Side-chain changes in a minibinder for profilin

The target is a profilin, one of a family of small proteins known for binding actin. Its site combines nonpolar side chains from helices and strands with nearby polar loops.

Target sequence: MNQIQSLLNDCLIKTKHVEHAAIIKLKDETVWASTLGFNLQPQHALLLSSAFFKNLLHVRREGLYFKEKHYKCVRADECSIYLKNEDRGLIAVKTDSYILVATYSEGMYPSVCVEAVEKLVYLRKPA

Starting binder, 77 residues: SNPFAGYSKGEKEAELAYLYRMLEAAQQFYAGMLRMYQDKLRKGEASPEDREDFQLALREIMKAIQRVEHNIRLVKQ

Predicted starting complex, target first:
Amino acid sequence: MNQIQSLLNDCLIKTKHVEHAAIIKLKDETVWASTLGFNLQPQHALLLSSAFFKNLLHVRREGLYFKEKHYKCVRADECSIYLKNEDRGLIAVKTDSYILVATYSEGMYPSVCVEAVEKLVYLRKPA
Amino acid sequence: SNPFAGYSKGEKEAELAYLYRMLEAAQQFYAGMLRMYQDKLRKGEASPEDREDFQLALREIMKAIQRVEHNIRLVKQ
């Protein structure tokens, strides 16, 4: 087991409102770690990085096709992208060096998932 | 200036509770990342790329901790 994977389990999965999580290095757009069952691949990391750097307006308008599902965009800015498909969702938050990714599924609370991932990078709370 | 200056006492208490939750989570993330880095160094398993990756992540998490600590001080003013 990757030691970073264990950290993602401890900080995110154990909240019980994050189904899968990953951390992507921005310098080379590679997956640093991904929790068991998420199976995040290089093309997924590139897609999420491109969503922030190249396709932000497109994501806001059209959503994102990710891992064979079309997600609608709830919110997208330079530092965070919130996506939803029915009772499932994906939260990506970006720092200068990495992207943290967290998903939730049916029976999990999206707001708890969002807070869990944002706590690790401290995104400023809206005024 | 202080973005929390206009907050009521109740709003300040809620913000402090939120900020302390953020601080605890960020400190946990930092400590875990630091432990992993130190373990790799001790075992002689930290490549130059590993050192760069961990140092960047640790620096960014510490910046997050410092932002939270700064905001805690501002709420308490």
């Amino acid at each position: 087991m990757n030691q970073i994977q264990s950290l993602l389990n401890d900080c995110l999965i154990k909240t019980k409102h994050v189904e899968h999580a990953a951390i992507i290095k921005l310098k080379d757009e590679t997956v640093w770690a991904s929790t068991l069952g998420f199976n995040l691949q290089p093309q997924h990391a590139l897609l999420l990085s491109s969503a922030f750097f190249k396709n932000l307006l497109h994501v806001r308008r059209e959503g994102l096709y990710f891992k064979e599902k079309h997600y609608k965009c709830v919110r997208a800015d330079e530092c965070s992208i919130y996506l939803k498909n029915e009772d499932r969702g994906l939260i990506a938050v970006k720092t200068d060096s990495y992207i943290l990714v967290a998903t939730y599924s049916e029976g999990m609370y999206p707001s708890v998932c969002v807070e869990a991932v944002e706590k690790l990078v401290y995104l400023r709370k809206p005024a | 200036s202080n973005p929390f200056a206009g907050y009521s006492k109740g709003e300040k208490e809620a913000e402090l509770a939120y900020l302390y939750r953020m601080l605890e989570a960020a400190q946990q993330f930092y400590a875990g990342m630091l432990r992993m880095y130190q373990d790799k160094l001790r075992k002689g398993e930290a490549s130059p790329e590993d050192r760069e990756d961990f140092q960047l992540a640790l620096r960014e998490i510490m910046k997050a901790i410092q932002r939270v600590e700064h905001n805690i001080r501002l709420v308490k003013q």

On the target, Ile4, Leu7, Trp32, Tyr98 and Leu120 offer hydrophobic surface, accompanied by Lys25, Lys27, the Thr95–Ser97 loop and Tyr122. The binder meets them with two helices. All structures and binding effects here are computed predictions, not measurements. Each design mutates the best binder so far, called the parent, and replaces it only if it ranks higher.

Design 1. Leucine 19, in the first helix, packs against target Tyr122 and is mutated to phenylalanine. The predicted effect on binding is neutral. The ring meets the same tyrosine, suggesting that either hydrophobic side chain serves.

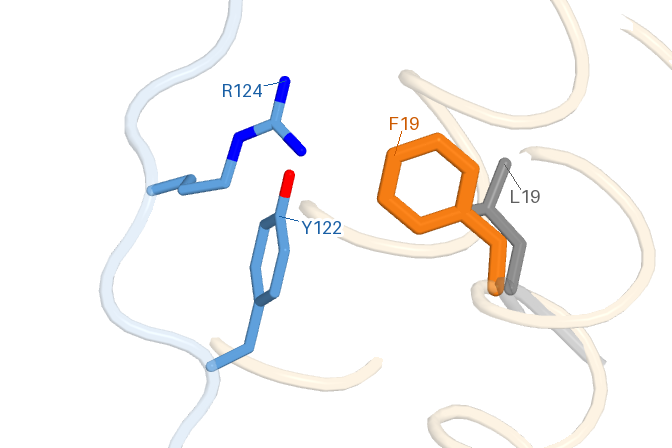
Leucine 19 to phenylalanine, with the old side chain gray, the new one orange, and target Tyr122 and Arg124 blue. The close-ups each come from a single predicted structure, whose polar contacts are dashed; only those that persist from model to model count as bonds in the text.

Design 2. Methionine 33 to phenylalanine is paired with aspartate 53 to tryptophan. The methionine touches target Ile4, Leu7 and Trp32; the aspartate, in the second helix, forms salt bridges with target Lys25 and Lys27. Together the mutations yield a looser predicted binder. Phe33 trades target Ile4 and Leu7 for Ile23, while Trp53 reaches target Ser97 but gives up the salt bridges. Either loss could contribute.

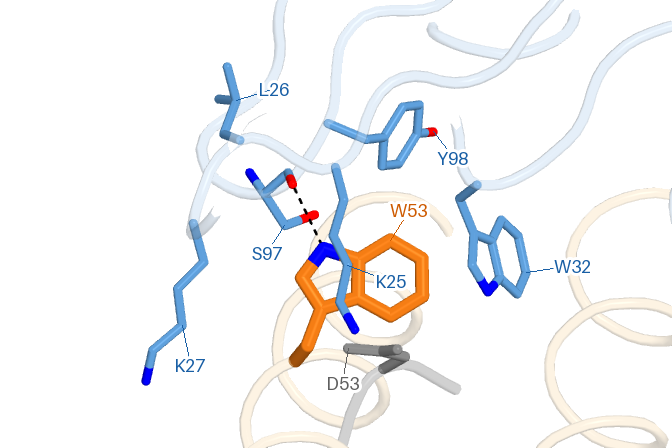
Aspartate 53 to tryptophan, with target Lys25, Lys27, Trp32 and Ser97.

Design 3. Alanine 26, a first-helix residue grazing target Lys119, is mutated to threonine. The binder ends up with better predicted binding and becomes the parent. Thr26 packs against target Leu120, plausibly filling space that alanine leaves empty.

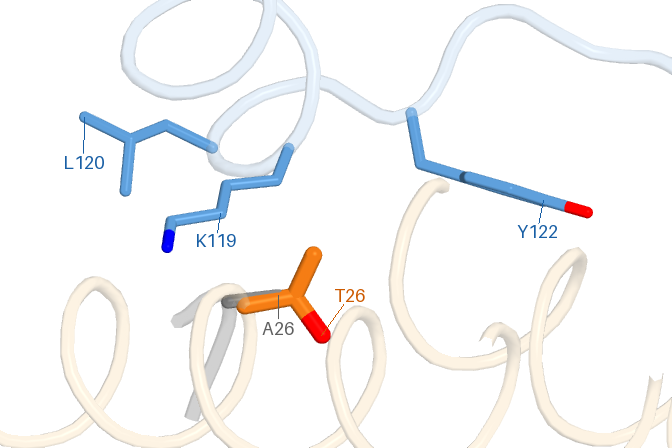
Alanine 26 to threonine, with target Lys119, Leu120 and Tyr122.

Design 4. Phenylalanine 54, which rests on target Ile4 and Trp32 from the second helix, is mutated to serine. This shifts predicted binding unfavorably. Serine hardly reaches the tryptophan and probably leaves the nonpolar patch poorly covered.

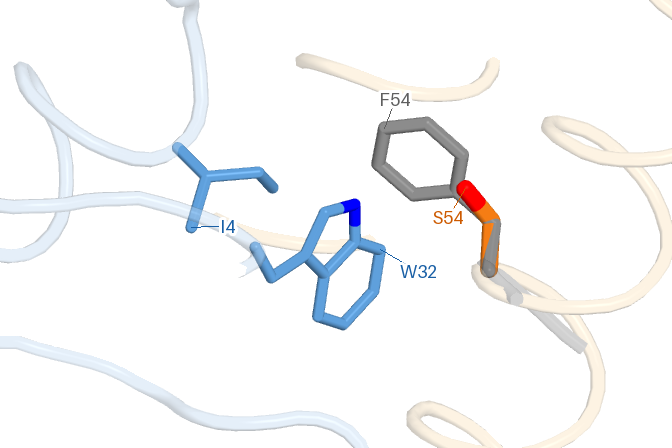
Phenylalanine 54 to serine, with target Ile4 and Trp32.

Design 5. Phenylalanine 29 to methionine accompanies glutamate 60 to lysine. The first-helix ring contacts target Leu7 and Leu120; the second-helix glutamate lies along target Thr95 to Tyr98, hydrogen bonding to Ser97. Predicted binding is far down on the parent. No reliable bound structure emerges, so contacts cannot show whether the lost ring or the reversed charge is responsible.

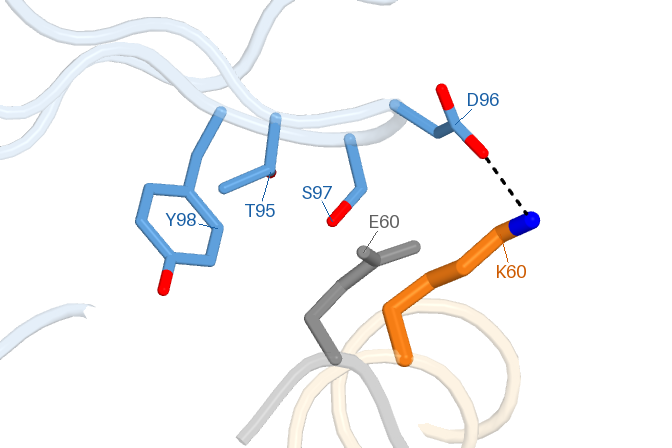
Glutamate 60 to lysine, with target Thr95, Asp96, Ser97 and Tyr98.

Design 6. Methionine 36, on the first helix against target Gln3, Ile4 and Leu7, is mutated to isoleucine. The computed effect on binding is positive, and this becomes the parent. Ile36 has the same partners, so the contacts do not explain the gain. A less flexible, branched side chain may cost less to hold in place.

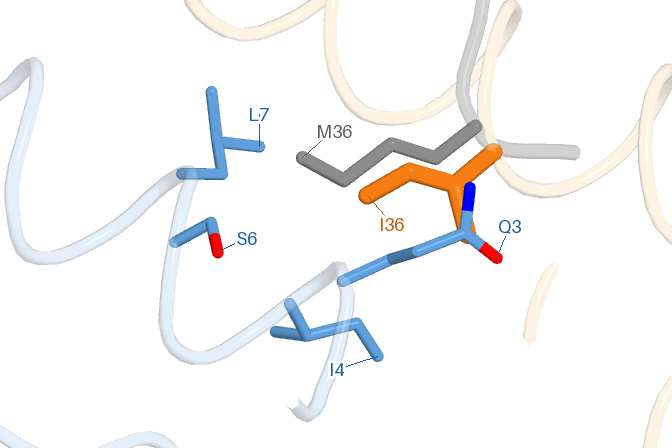
Methionine 36 to isoleucine, with target Gln3, Ile4, Ser6 and Leu7.

Design 7. Isoleucine 36 to valine shortens the side chain touching target Gln3, Ile4 and Leu7. It yields a binder predicted to match the parent, and isoleucine stays. Val36 retains only target Gln3, while binder Arg67 gains target Lys125 and Pro126. Those contacts may compensate, or branching may matter more than reach.

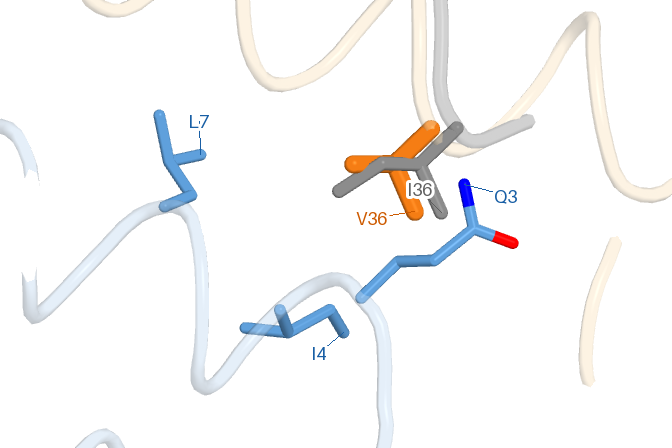
Isoleucine 36 to valine, with target Gln3, Ile4 and Leu7.

Design 8. Threonine 26, in contact with target Leu120, is mutated to isoleucine. The design is expected to bind about as well as before. Ile26 also touches target Lys119 and Tyr122 without evident benefit, suggesting that threonine's bulk suffices and its hydroxyl is dispensable.

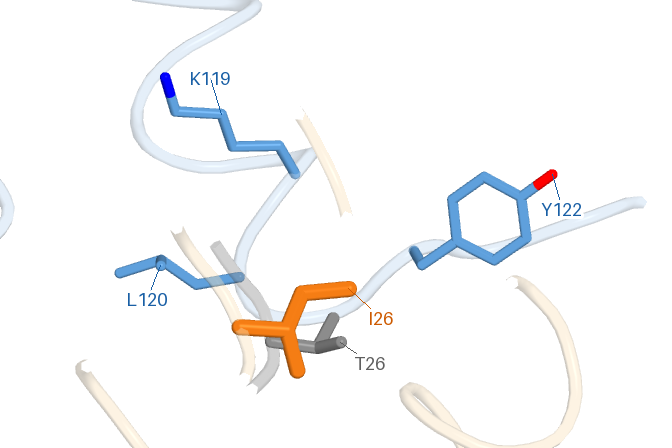
Threonine 26 to isoleucine, with target Lys119, Leu120 and Tyr122.

Design 9. Leucine 56, on the second helix and just brushing target Ser97, is mutated to arginine. This leaves modelled binding where it was. Arg56 packs against that serine but forms no salt bridge, which may be why it adds little.

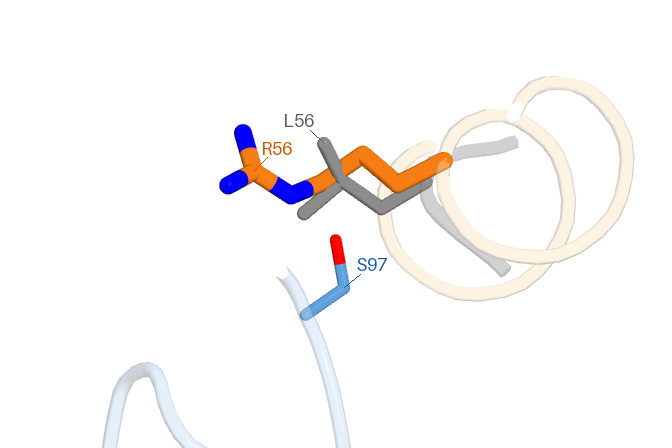
Leucine 56 to arginine, with target Ser97.

Design 10. Isoleucine 36 to glutamate is combined with glutamate 60 to tyrosine. In the parent, the first position contacts target Gln3, Ile4 and Leu7, and the second target Thr95, Asp96 and Tyr98. Predicted binding drops sharply, and the binder cannot be placed with confidence. A charge against nonpolar surface and a ring crowding the loop are both plausible causes.

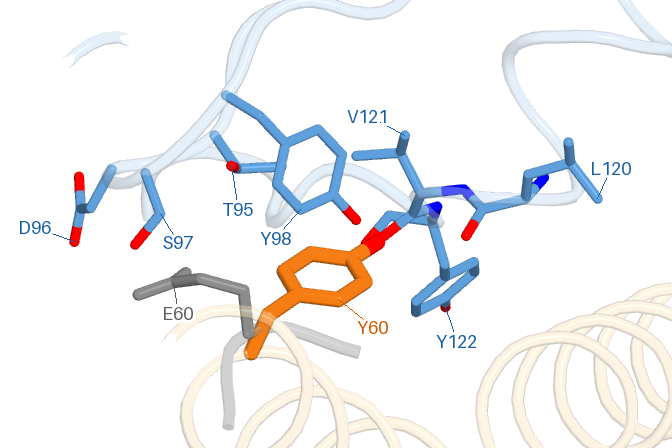
Glutamate 60 to tyrosine, laid onto the parent's pose, with target Thr95 to Tyr98 and Leu120 to Tyr122.

Design 11. Phenylalanine 29 to arginine comes with aspartate 39 to serine, both in the first helix. The ring sits against target Leu7, Leu100 and Leu120, whereas the aspartate only skims target Gln3. The predicted effect on binding is strongly negative, with no dependable complex. Placing a charge among leucines is the likelier cause, although neither mutation is tested alone.

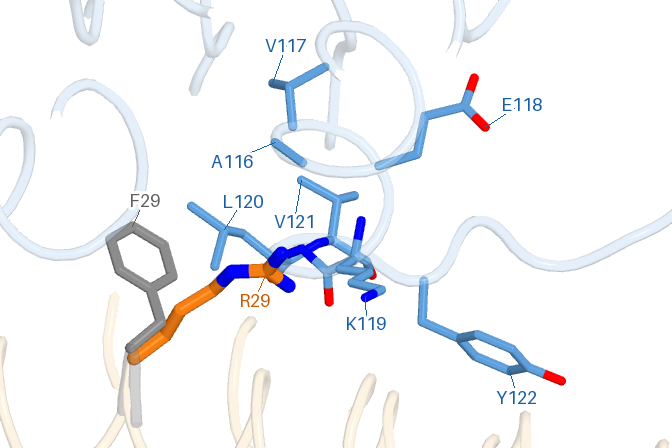
Phenylalanine 29 to arginine, laid onto the parent's pose, with target Ala116 to Tyr122.

Design 12. Aspartate 53 to tryptophan is now made alone. The aspartate touches target Trp32 and pairs with target Lys25 and Lys27. The mutation yields a looser predicted binder. Trp53 packs against the same residues but cannot form salt bridges, implying that charge matters more here than bulk.

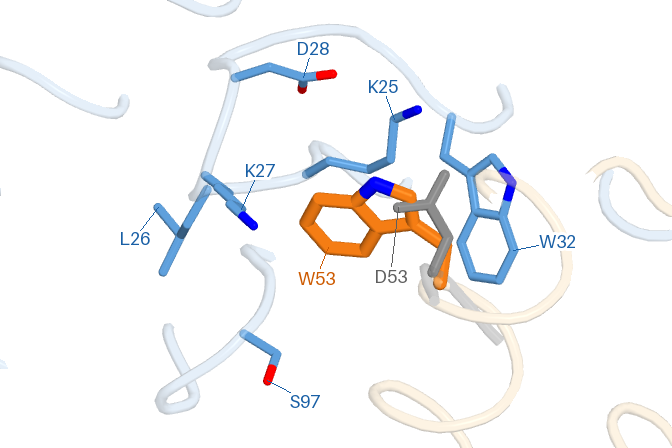
Aspartate 53 to tryptophan, with target Lys25, Lys27, Asp28 and Trp32.

Design 13. Arginine 21 to asparagine is paired with glutamate 60 to aspartate. The first-helix arginine forms a salt bridge with target Glu115 but lies near the like charge of Lys119; the glutamate rests on target Thr95, Asp96 and Tyr98. The design is predicted to bind better and becomes the parent. Asn21 loses the salt bridge. Asp60 hydrogen bonds to target Thr95 and Ser97 and to the loop backbone, and binder Lys63 now pairs with target Asp96. The shorter acid may fit the loop better, but its contribution is not isolated.

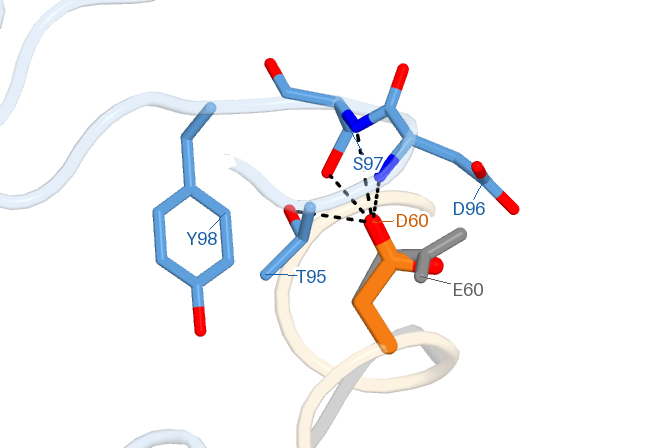
Glutamate 60 to aspartate, with target Thr95, Asp96, Ser97 and Tyr98.

Design 14. Asparagine 21 to arginine accompanies glutamine 28 to phenylalanine in the first helix. The asparagine scarcely meets target Lys119, and the glutamine has no consistent partner. Together they leave computed binding unchanged. Arg21 regains target Glu115 and Phe28 touches target Asp10 and Cys11. This hints that Asp60 drives the preceding gain, though Phe28 could mask a cost of arginine.

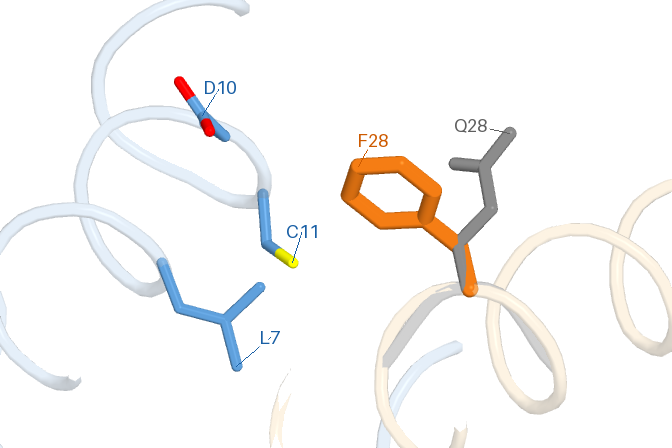
Glutamine 28 to phenylalanine, with target Leu7, Asp10 and Cys11.

Design 15. Phenylalanine 54, against target Ile4 and Trp32, is mutated to tyrosine. Predicted binding is flat relative to the parent. Tyrosine preserves the packing that serine loses, so the ring appears to be the useful feature.

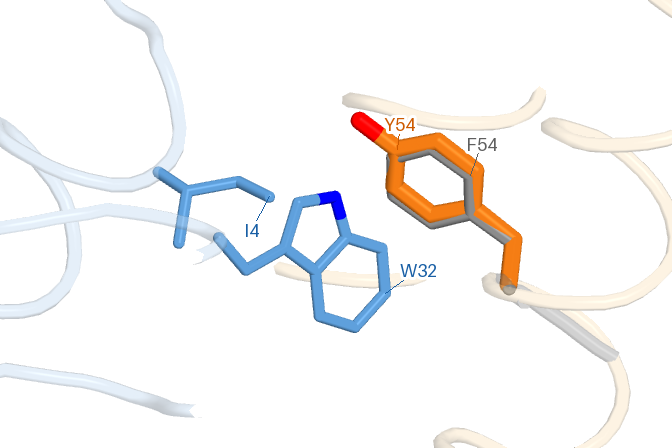
Phenylalanine 54 to tyrosine, with target Ile4 and Trp32.

Design 16. Alanine 57 to tyrosine joins valine 68 to phenylalanine in the second helix. The alanine contacts target Trp32 and Tyr98, and the valine target Tyr122. The modelled effect on binding is strongly negative. Tyr57 additionally reaches target Ile23, but Phe68 has no stable contact, and binder Met22 also leaves Tyr122. Either larger side chain may keep the helices from seating properly.

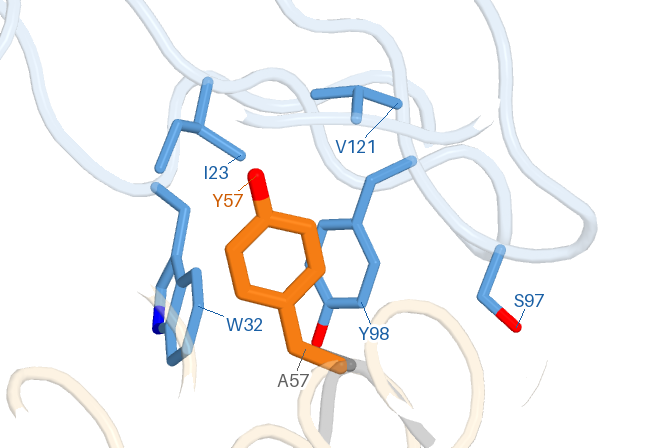
Alanine 57 to tyrosine, with target Ile23, Trp32, Tyr98 and Val121.

Design 17. Arginine 67, in the second helix, packs against target Tyr122 and hydrogen bonds to its backbone. Mutating it to glutamate yields a binder predicted to equal the parent. Glu67 keeps the packing without the hydrogen bond, suggesting that the bond contributes little.

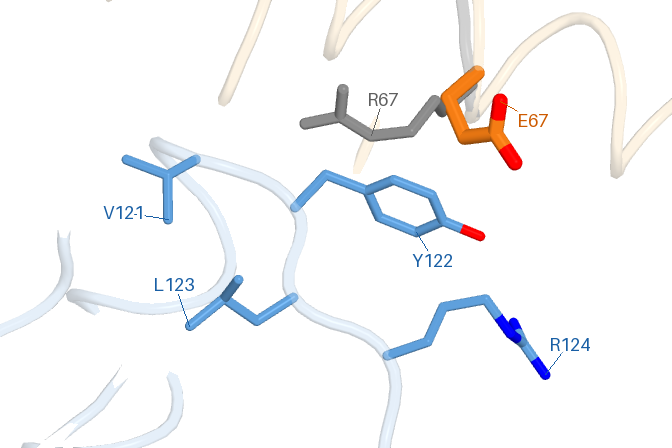
Arginine 67 to glutamate, with target Val121 to Arg124.

Design 18. Threonine 26 to alanine is combined with asparagine 71 to phenylalanine. The threonine touches target Leu120, and the second-helix asparagine hydrogen bonds to target Tyr122. The design is expected to bind about as well as the parent. Ala26 nearly loses contact, while Phe71 lies against target Tyr122 and Pro126. Given design 3, a gain at 71 may offset a loss at 26.

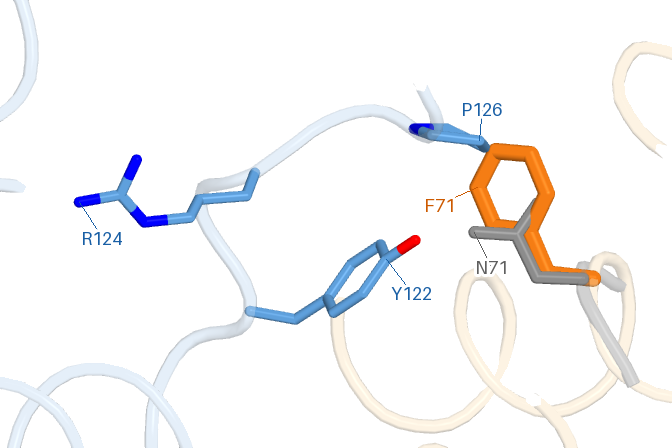
Asparagine 71 to phenylalanine, with target Tyr122, Arg124 and Pro126.

The best binder overall is design 13, predicted to bind far better than the start, with a confidently modelled interface. It carries arginine 21 to asparagine, alanine 26 to threonine, methionine 36 to isoleucine and glutamate 60 to aspartate.

Final sequence: SNPFAGYSKGEKEAELAYLYNMLEATQQFYAGMLRIYQDKLRKGEASPEDREDFQLALRDIMKAIQRVEHNIRLVKQ

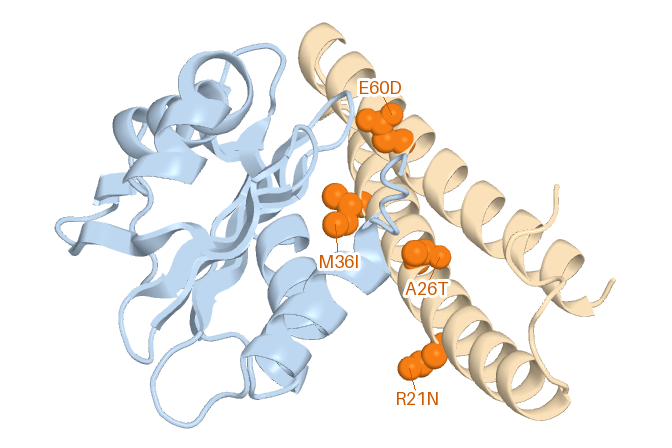
The final complex, with the target pale blue, the binder pale orange and side chains that differ from the start as orange spheres.

Against this profilin, the predictions favor a closely fitted hydrophobic center. On the binder's first helix, that means Phe29 and Met33 over the target's nonpolar surface, isoleucine or valine at 36, and threonine or isoleucine at 26 beside target Leu120. On the second, it means an aromatic ring at 54 and probably a small residue at 57, both against target Trp32.

Around that center, the predictions favor aspartate at 53 for target Lys25 and Lys27 and, less certainly, aspartate at 60 for the target's Thr95–Ser97 loop. Binder positions 19, 56 and 67 tolerate the alternatives tried. The clearest changes to avoid are a small polar residue at 54 and a bulky neutral one at 53. Paired mutations also caution against replacing Phe29, placing a charge at 36, putting lysine or tyrosine at 60, and enlarging 57 and 68 together.